# Fitting an antibody Fv to a loop-rich face of RimM

This site on ribosome maturation factor RimM, from Bacilli, poses a problem of mixed chemistry. Arginine, lysine and aspartate lie among asparagines and exposed isoleucines, mostly on loops. A binder has to cover the hydrophobic surface while compensating each buried polar group for the water it loses.

The target sequence is: MTYYRVARIVNTFGIRGQLKLIADTDFPEERFASGKTLYILKDLNSQPLASVQVAKAAIHKGTWLISFVDYDNINQVEGFKGCWLAIDESEQEELEEDSYYHHQLLGLEVVTLEGKTLGKIKEILQLGSNDVFVVQRNIPKAKDALIPFIGDVVKTVDLEAGQVKVELMEGLIDDEA

The starting Fv is: VH: QVQLQESGPGLVKPSETLSLTCTVSGFSIKNSLLHWVRQAPGKGLEWLGVILYDGKTNYNTPFTSRLTISVDTSKNQFSLKLSSVTAADTAVYYCARNGGRAIDHWGQGTLVTVSS VL: EIVLTQSPDFQSVTPKEKVTITCRASQSVGNFLHWYQQKPDQSPKLLIKHATTLQSGIPSRFSGSGSGTDFTLTINSLEAEDAATYYCQQNDGEVDTFGQGTKLEIK

Structure prediction before any mutation:
């Protein structure tokens, strides 16, 4: 199993099992989100010392602090000083695929199942439970359309044709039906 | 069975030092945070501080100048000293421990009265 | 210092009713919030840990919800033995704090 570093553990903080990090990722808030599984490695070429689950991570005075589920005091985590935090290869591949896929969606034409063109995706909002396409309408002065990226609405994503086909629900756009 | 038991004098004169010991059994103190909490008569719970088996402590801010918590791992005991007491320090004093992150076991409590 | 404010301070409740007690933290504590029950002349007793996890041996009528700053303890069908004072406690930082307490009384 190959592991990909996301932070260096540089010191402990307090007595409740918090650790100071130097982040080594462009996406620290995603990588350190509560509930994520991370691996602690003394050496990136070795087997992990531990698999841990993030309990909480936050910036404190410009420094990332992290704590782990079931690691509740400094004596449980002192051995992690100088180690790497990492994700496994499958998580790295999923994140690279997701980031690349979202990039490919920008600028695609959004059409209804009936063939009506709504406009182009200009932005993707990541709102937790599902993403939302912000569609710049092809009608002058129209407000952007907010299209949920869910199976009930988005039916087809055709990257080669440059189109996303949607089934509109009542009230999803302001156009006259 | 996890048990904690407070012991010490129930009466302390003003300006003197309140001294309590908690004897623990049924668990190893090496992996637990050990707390002192007090409750003035008719009032809420007040956290005083915590200690690890190796002597590392955190104290509640108002008590940093008067409070000393210590541990004797060979006796499975930890203790509280609160100096320069006044009537405002009259309370039931509890020792307690974490099971994981939460305080899951408490002693019976011991009333300490500060009076001439 | 993280201040925990409970509401209400006091509540008189009929048996079998649903009771809700709230705890608001002055800053986010994640899920590092715990609930305790204290009956008269007894030590506190852990009910809920990590905001939502029922402690072993506690009746299923007790539940907890919330995260961050707003937390709720719920007693689904109050029993007479539930007359007590309830405290929330946080330990996210290096200094623990308790809420001021909520006293439940049976009508």
């Amino acid at each position: 199993m190959t592991y990909y570093r996301v932070a260096r553990i540089v010191n402990t903080f307090g007595i409740r099992g918090q650790l100071k990090l130097i982040a080594d990722t462009d996406f620290p808030e995603e990588r350190f989100a509560s509930g994520k599984t991370l691996y602690i490695l003394k050496d990136l070429n070795s087997q992990p010392l531990a698999s841990v689950q993030v309990a909480k991570a936050a910036i404190h005075k410009g420094t990332w602090l992290i704590s782990f589920v079931d690691y509740d005091n400094i004596n449980q985590v002192e051995g992690f000083k100088g180690c790497w935090l990492a994700i496994d290869e499958s998580e790295q591949e999923e994140l690279e695929e997701d980031s690349y896929y979202h990039h490919q969606l920008l600028g695609l034409e959004v059409v209804t199942l009936e063939g009506k063109t709504l406009g182009k995706i200009k932005e993707i909002l990541q709102l937790g439970s599902n993403d939302v396409f912000v569609v710049q309408r092809n009608i002058p002065k129209a407000k952007d359309a907010l299209i949920p990226f869910i199976g009930d609405v988005v039916k087809t994503v055709d990257l080669e044709a440059g189109q996303v086909k949607v089934e509109l629900m009542e009230g999803l756009i302001d156009d006259e039906a | 069975q996890v048990q904690l038991q407070e012991s010490g004098p129930g009466l302390v004169k003003p300006s003197e030092t309140l001294s309590l010991t908690c004897t623990v059994s049924g668990f190893s103190i090496k992996n637990s945070l050990l707390h002192w909490v007090r409750q003035a008569p008719g009032k809420g719970l007040e956290w005083l501080g915590v200690i690890l088996y190796d002597g590392k402590t955190n104290y509640n801010t108002p008590f940093t100048s008067r409070l000393t918590i210590s541990v004797d791992t060979s006796k499975n005991q930890f203790s509280l000293k609160l100096s320069s007491v006044t009537a405002a320090d009259t309370a039931v004093y509890y020792c307690a421990r974490n099971g994981g992150r939460a305080i899951d076991h408490w002693g019976q409590g011991t009333l300490v009265t500060v009076s001439s | 210092e993280i201040v925990l404010t409970q509401s209400p301070d006091f509540q008189s409740v009929t048996p079998k009713e649903k009771v809700t007690i709230t705890c608001r933290a002055s800053q986010s504590v994640g899920n590092f919030l715990h609930w305790y029950q204290q009956k008269p002349d007894q030590s506190p007793k852990l009910l809920i840990k990590h905001a939502t996890t029922l402690q072993s041996g506690i009746p299923s009528r007790f539940s907890g919800s919330g995260s961050g700053t707003d937390f709720t303890l719920t007693i689904n069908s109050l029993e007479a033995e539930d007359a007590a004072t309830y405290y929330c406690q946080q330990n996210d930082g290096e200094v623990d704090t308790f809420g001021q307490g909520t006293k439940l009384e049976i009508k």

Numbering runs sequentially along each chain rather than by an antibody scheme, and binder residues are marked VH or VL. All structures and changes in binding described here are computed predictions, with no measurement to confirm them. Each design is built on, and compared with, the best so far, called the incumbent.

## The charged contacts of the CDR3 loops

The first design puts valine in place of VH Arg101 and phenylalanine in place of VL Val29, and it underperforms badly in silico. In the incumbent, the CDR-H3 arginine hydrogen-bonds to the backbone of target Arg16 and rests against target Asp72, while the CDR-L1 valine only grazes target Lys56. The variant cannot be placed reliably on the target, and the effects of the two replacements cannot be separated.

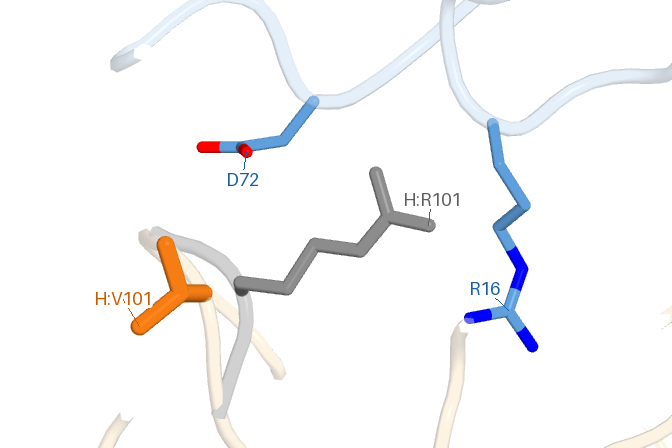
Valine (orange) in place of VH Arg101 (gray), laid onto the incumbent's pose, with target Arg16 and Asp72 in blue. Throughout, dashed lines are the polar contacts of just the one model drawn; the text counts only contacts that most of the models share.

Asparagine in place of VL Asp92, in CDR-L3, is predicted to be very harmful. The aspartate lies against target Lys56 and forms a salt bridge with it, whereas the variant has no dependable binding mode. Since asparagine keeps nearly the same shape, the missing charge is the likely cause.

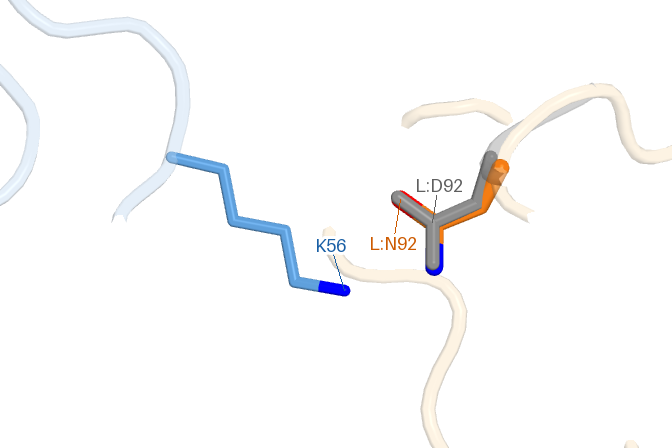
Asparagine in place of VL Asp92, laid onto the incumbent's pose beside target Lys56.

Threonine in place of VH Arg101 also underperforms by a wide margin in silico. Again no trustworthy complex emerges, and here the arginine is the only residue changed. A short, branched, neutral side chain presumably can neither reach the backbone of target Arg16 nor complement target Asp72. The starting Fv remains the incumbent.

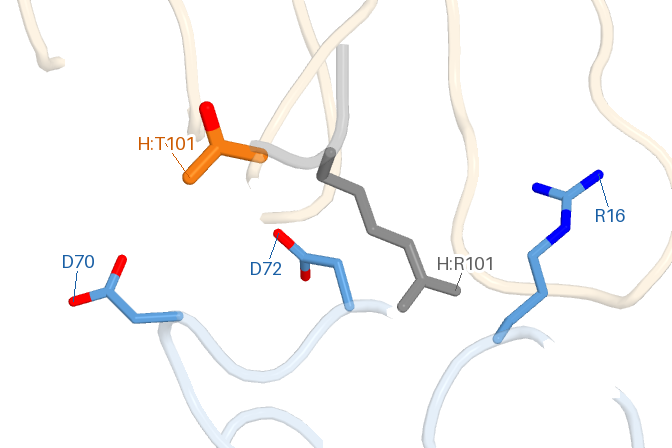
Threonine in place of VH Arg101, with target Arg16, Asp70 and Asp72.

## The margins of the interface

Leucine in place of VH Ile29, together with threonine in place of VH Tyr53, is predicted to be helpful. VH position 29, in CDR-H1, makes no lasting contact before or after. The CDR-H2 tyrosine leans on target Asn75, a contact that threonine gives up. Meanwhile VH Asn31 gains a hydrogen bond to that asparagine, and the backbone of VL Ser28 gains one to target Lys56. Removing the ring may let the Fv settle differently, but neither replacement can be credited alone. Both pass into the new incumbent.

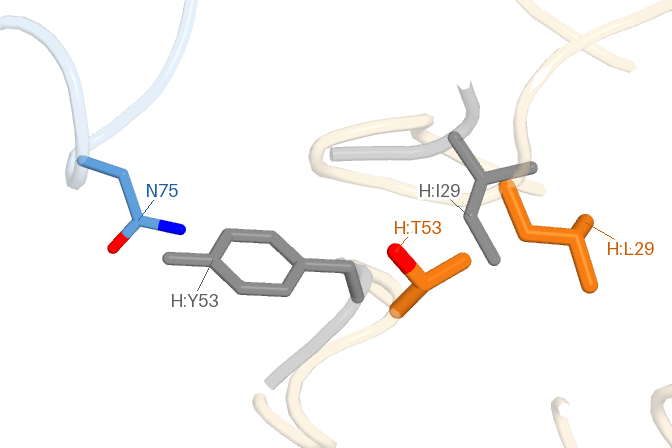
Threonine in place of VH Tyr53 and leucine in place of VH Ile29, with target Asn75.

Serine in place of VH Gly100 and leucine in place of VL Gly93 are together predicted to be harmless, with no real gain. The CDR-H3 serine brushes target Asp72 just as glycine does. The CDR-L3 leucine extends a faint contact with target Arg16 and Gln18 to target Phe13, His60 and Leu65. However, VH Arg101 stops packing against target Asp72, and VL Glu94 loses its packing against target Arg16 and its hydrogen bond to the backbone of target Ile15. Gains and losses may cancel, and neither replacement is kept.

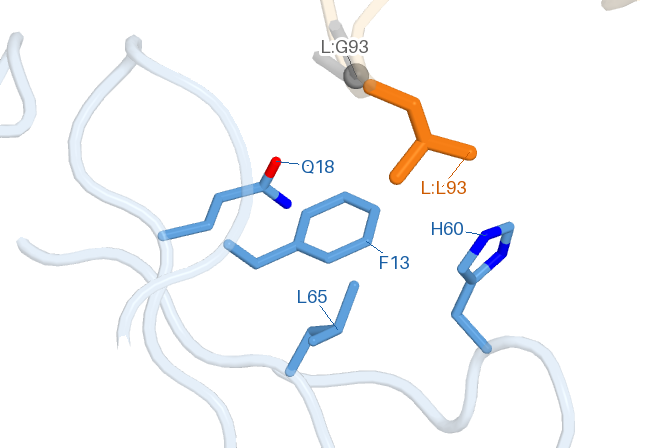
Leucine in place of VL Gly93, with target Phe13, Gln18, His60 and Leu65.

## The VH loops over the isoleucines and asparagines

With threonine in place of VH Asn31 and tryptophan in place of VH Lys56, the design underperforms severely in silico. The incumbent's asparagine bonds to target Asn75, and its CDR-H2 lysine lies across target Ile15 and Ile74. The variant's placement is too uncertain to show what becomes of either contact.

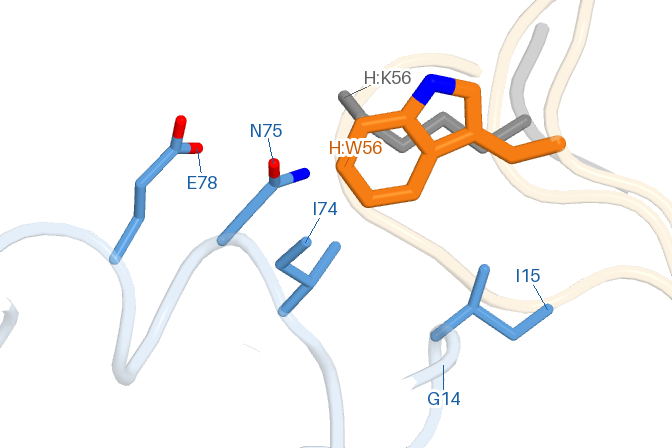
Tryptophan in place of VH Lys56, with target Gly14, Ile15, Ile74, Asn75 and Glu78.

Phenylalanine in place of VH Leu33 outperforms the incumbent in silico. At this stage the CDR-H1 leucine packs only against target Ile15, whereas the ring also reaches target Arg16 and Asn73. A broad aromatic face probably suits this spot because it can lie against both aliphatic carbon and flat polar groups. The replacement is carried forward.

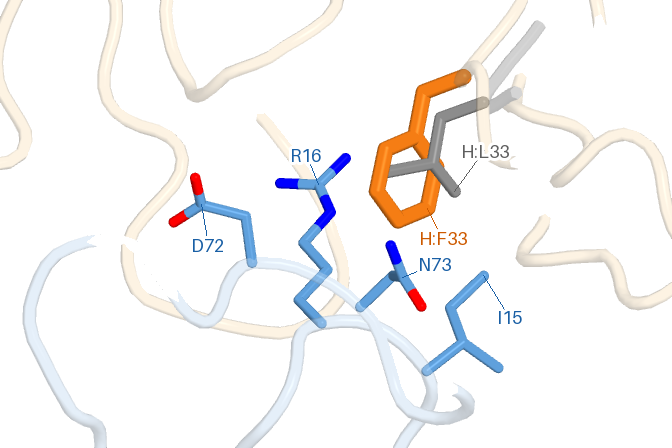
Phenylalanine in place of VH Leu33, with target Ile15, Arg16, Asp72 and Asn73.

Alanine in place of VH Lys56 is predicted to be harmful. Lysine covers target Ile15 and Ile74, while alanine scarcely reaches the former. The lysine's methylene groups apparently supply hydrophobic packing that a lone methyl cannot.

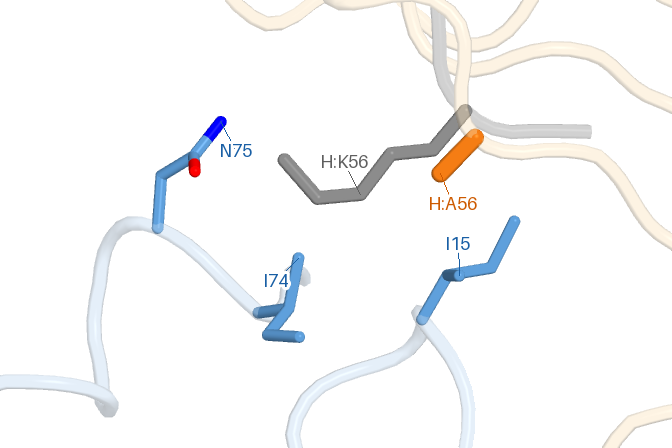
Alanine in place of VH Lys56, with target Ile15, Ile74 and Asn75.

Leucine in place of VH Ser28, combined with isoleucine in place of VH Lys56, is predicted to be very harmful. The CDR-H1 serine has no persistent target contact, so suspicion falls on losing the lysine from the target's isoleucines. With paired replacements and no credible model of the complex, that stays a suspicion.

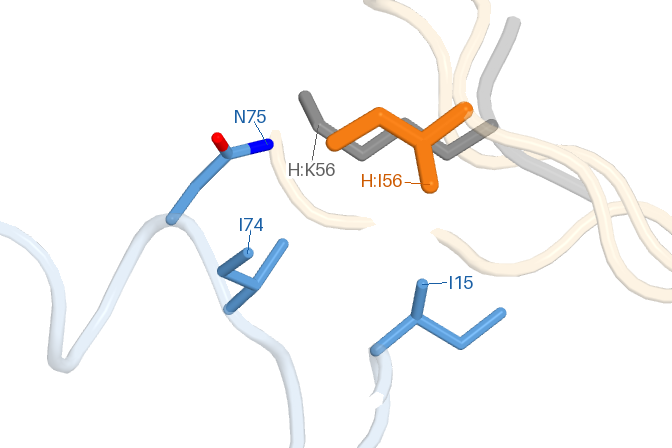
Isoleucine in place of VH Lys56, with target Ile15, Ile74 and Asn75.

Asparagine in place of VH Lys56 is predicted to be harmless, though it does not displace the incumbent. It keeps the packing against target Ile15 and lets go of target Ile74. Positive charge therefore seems dispensable here, provided that the side chain still rests on target Ile15.

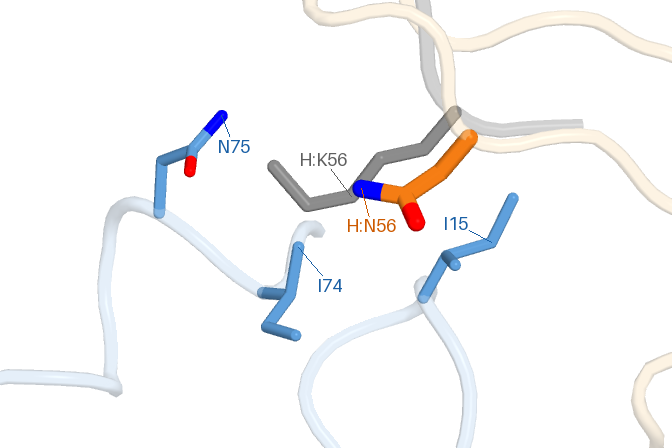
Asparagine in place of VH Lys56, with target Ile15, Ile74 and Asn75.

On its own, threonine in place of VH Asn31 underperforms in silico. In this incumbent the asparagine only skims target Asn73 and Asn75, and threonine retains just the touch on Asn73. Such faint contacts explain little. The loss is smaller than when tryptophan accompanies this replacement, which hints that the tryptophan adds harm, although the incumbents differ.

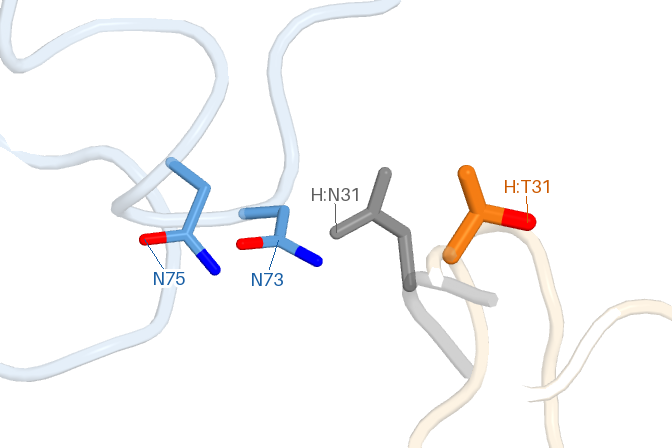
Threonine in place of VH Asn31, with target Asn73 and Asn75.

Leucine in place of VH Lys56 plus tyrosine in place of VL Glu94 underperforms heavily in silico. Besides the lysine's packing, this puts at risk the CDR-L3 glutamate's contacts with target Gly14 and Arg16 and its hydrogen bond to the backbone of target Ile15. No reliable pose results, and either replacement could be responsible.

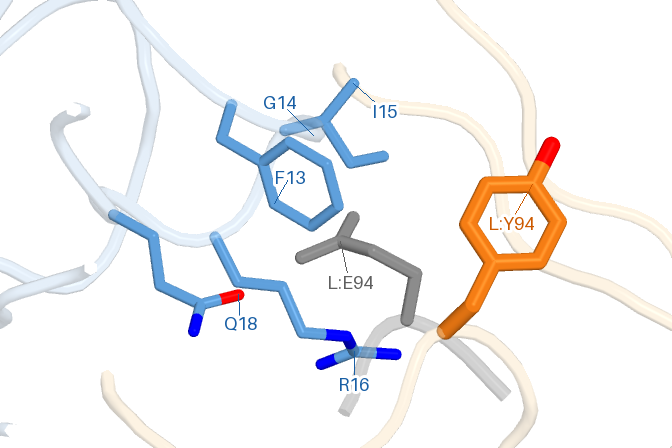
Tyrosine in place of VL Glu94, with target Phe13, Gly14, Ile15, Arg16 and Gln18.

## CDR-H3 and the CDR1 flanks

Glutamate in place of VH Gly99 is predicted to be helpful and joins the incumbent. Neither residue makes a sustained target contact from this CDR-H3 position, but the backbone of VH Asn31 gains a hydrogen bond to target Asn73. The benefit looks indirect. Replacing a flexible glycine might steady the loop, though the contacts do not establish a mechanism.

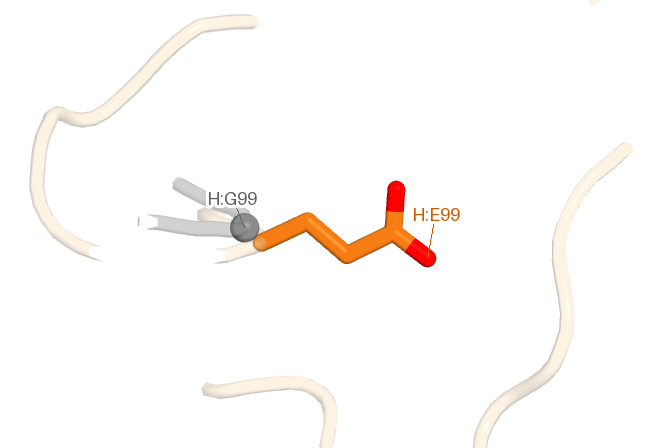
Glutamate in place of VH Gly99, with no target residue near enough to draw.

Tyrosine in place of VL Val29 is predicted to be very harmful. Where valine grazes target Lys56, tyrosine packs against target His60 and hydrogen-bonds to it. VH Lys56 gains a hydrogen bond to target Asn75, while VL Asn91 and VL Glu94 gain packing against target Arg16 and Phe13, respectively. But VH Asn31 loses its bond to target Asn73, VH Lys56 leaves target Ile15, and VH Arg101 no longer rests on target Asp72. The bulky ring seems to shift the Fv, trading established contacts for less useful ones.

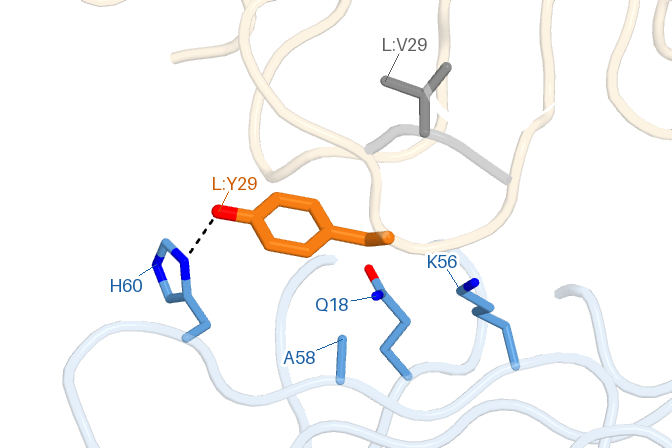
Tyrosine in place of VL Val29, with the incumbent laid onto the new pose near target Gln18, Lys56, Ala58 and His60.

Arginine in place of VH Asn31 underperforms in silico. The backbone hydrogen bond to target Asn73 gives way to a glancing contact. Arginine has the same backbone atoms, so the asparagine side chain may help to position the loop, which would also fit the threonine result.

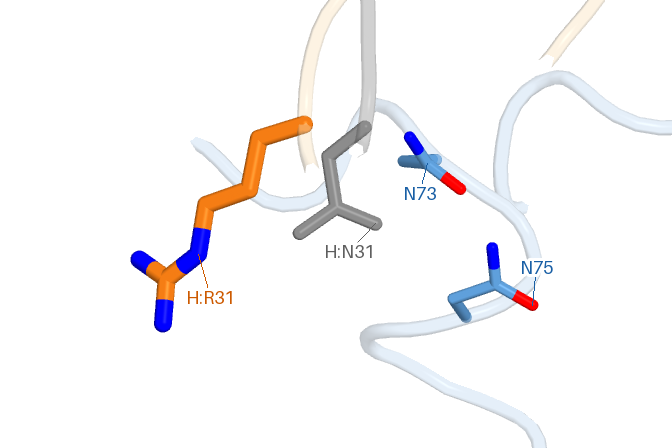
Arginine in place of VH Asn31, with target Asn73 and Asn75.

Arginine in place of VL Ser28, with serine in place of VL Asp92, underperforms greatly in silico. The arginine loses the backbone bond to target Lys56 and hardly touches it. The new serine still packs against that lysine, but offers a hydrogen bond instead of a salt bridge. VL Glu94 gains hydrogen bonds to target Gln18 and the backbone of target Arg16, while VH Asn31 loses its bond to target Asn73. Removing a negative charge and adding a positive one near a lysine is plausibly unfavorable, though the share of each is unknown.

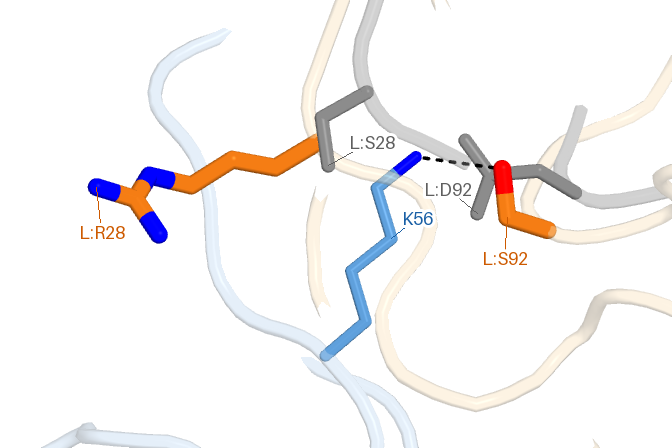
Serine in place of VL Asp92 and arginine in place of VL Ser28, with target Lys56.

## The whole interface

The best design overall carries Leu29, Phe33, Thr53 and Glu99, all in VH. It far outperforms the starting Fv in silico, and its interface is predicted with moderate confidence.

Its sequence is: VH: QVQLQESGPGLVKPSETLSLTCTVSGFSLKNSFLHWVRQAPGKGLEWLGVILTDGKTNYNTPFTSRLTISVDTSKNQFSLKLSSVTAADTAVYYCARNEGRAIDHWGQGTLVTVSS VL: EIVLTQSPDFQSVTPKEKVTITCRASQSVGNFLHWYQQKPDQSPKLLIKHATTLQSGIPSRFSGSGSGTDFTLTINSLEAEDAATYYCQQNDGEVDTFGQGTKLEIK

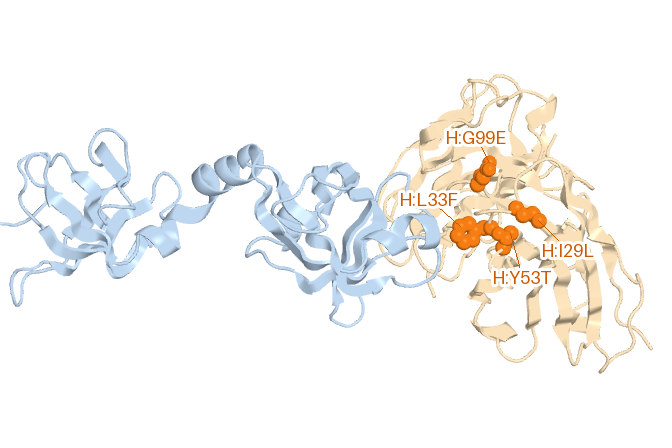
The final complex, with the target pale blue, the binder pale orange and the replaced side chains as orange spheres.

The predictions favor an opposite charge for each charged residue of the site. In the final model VH Arg101 pairs with target Asp72, VL Asp92 with target Lys56, and VL Asp96 with target Arg16. Single replacements support the first two positions, while the third is untested.

Around these charges, the predictions favor an aromatic ring at VH position 33, asparagine at VH position 31, and at VH position 56 a polar-tipped side chain that reaches target Ile15, such as lysine or asparagine. VL Ser28 and VL Glu94 contribute modelled hydrogen bonds, though neither is varied alone. The changes to avoid are neutralizing VH Arg101 or VL Asp92, trimming VH Lys56 to alanine, and putting an aromatic ring at VL position 29. Large hydrophobic residues at VH position 56 also look unfavorable, but that evidence comes only from paired replacements.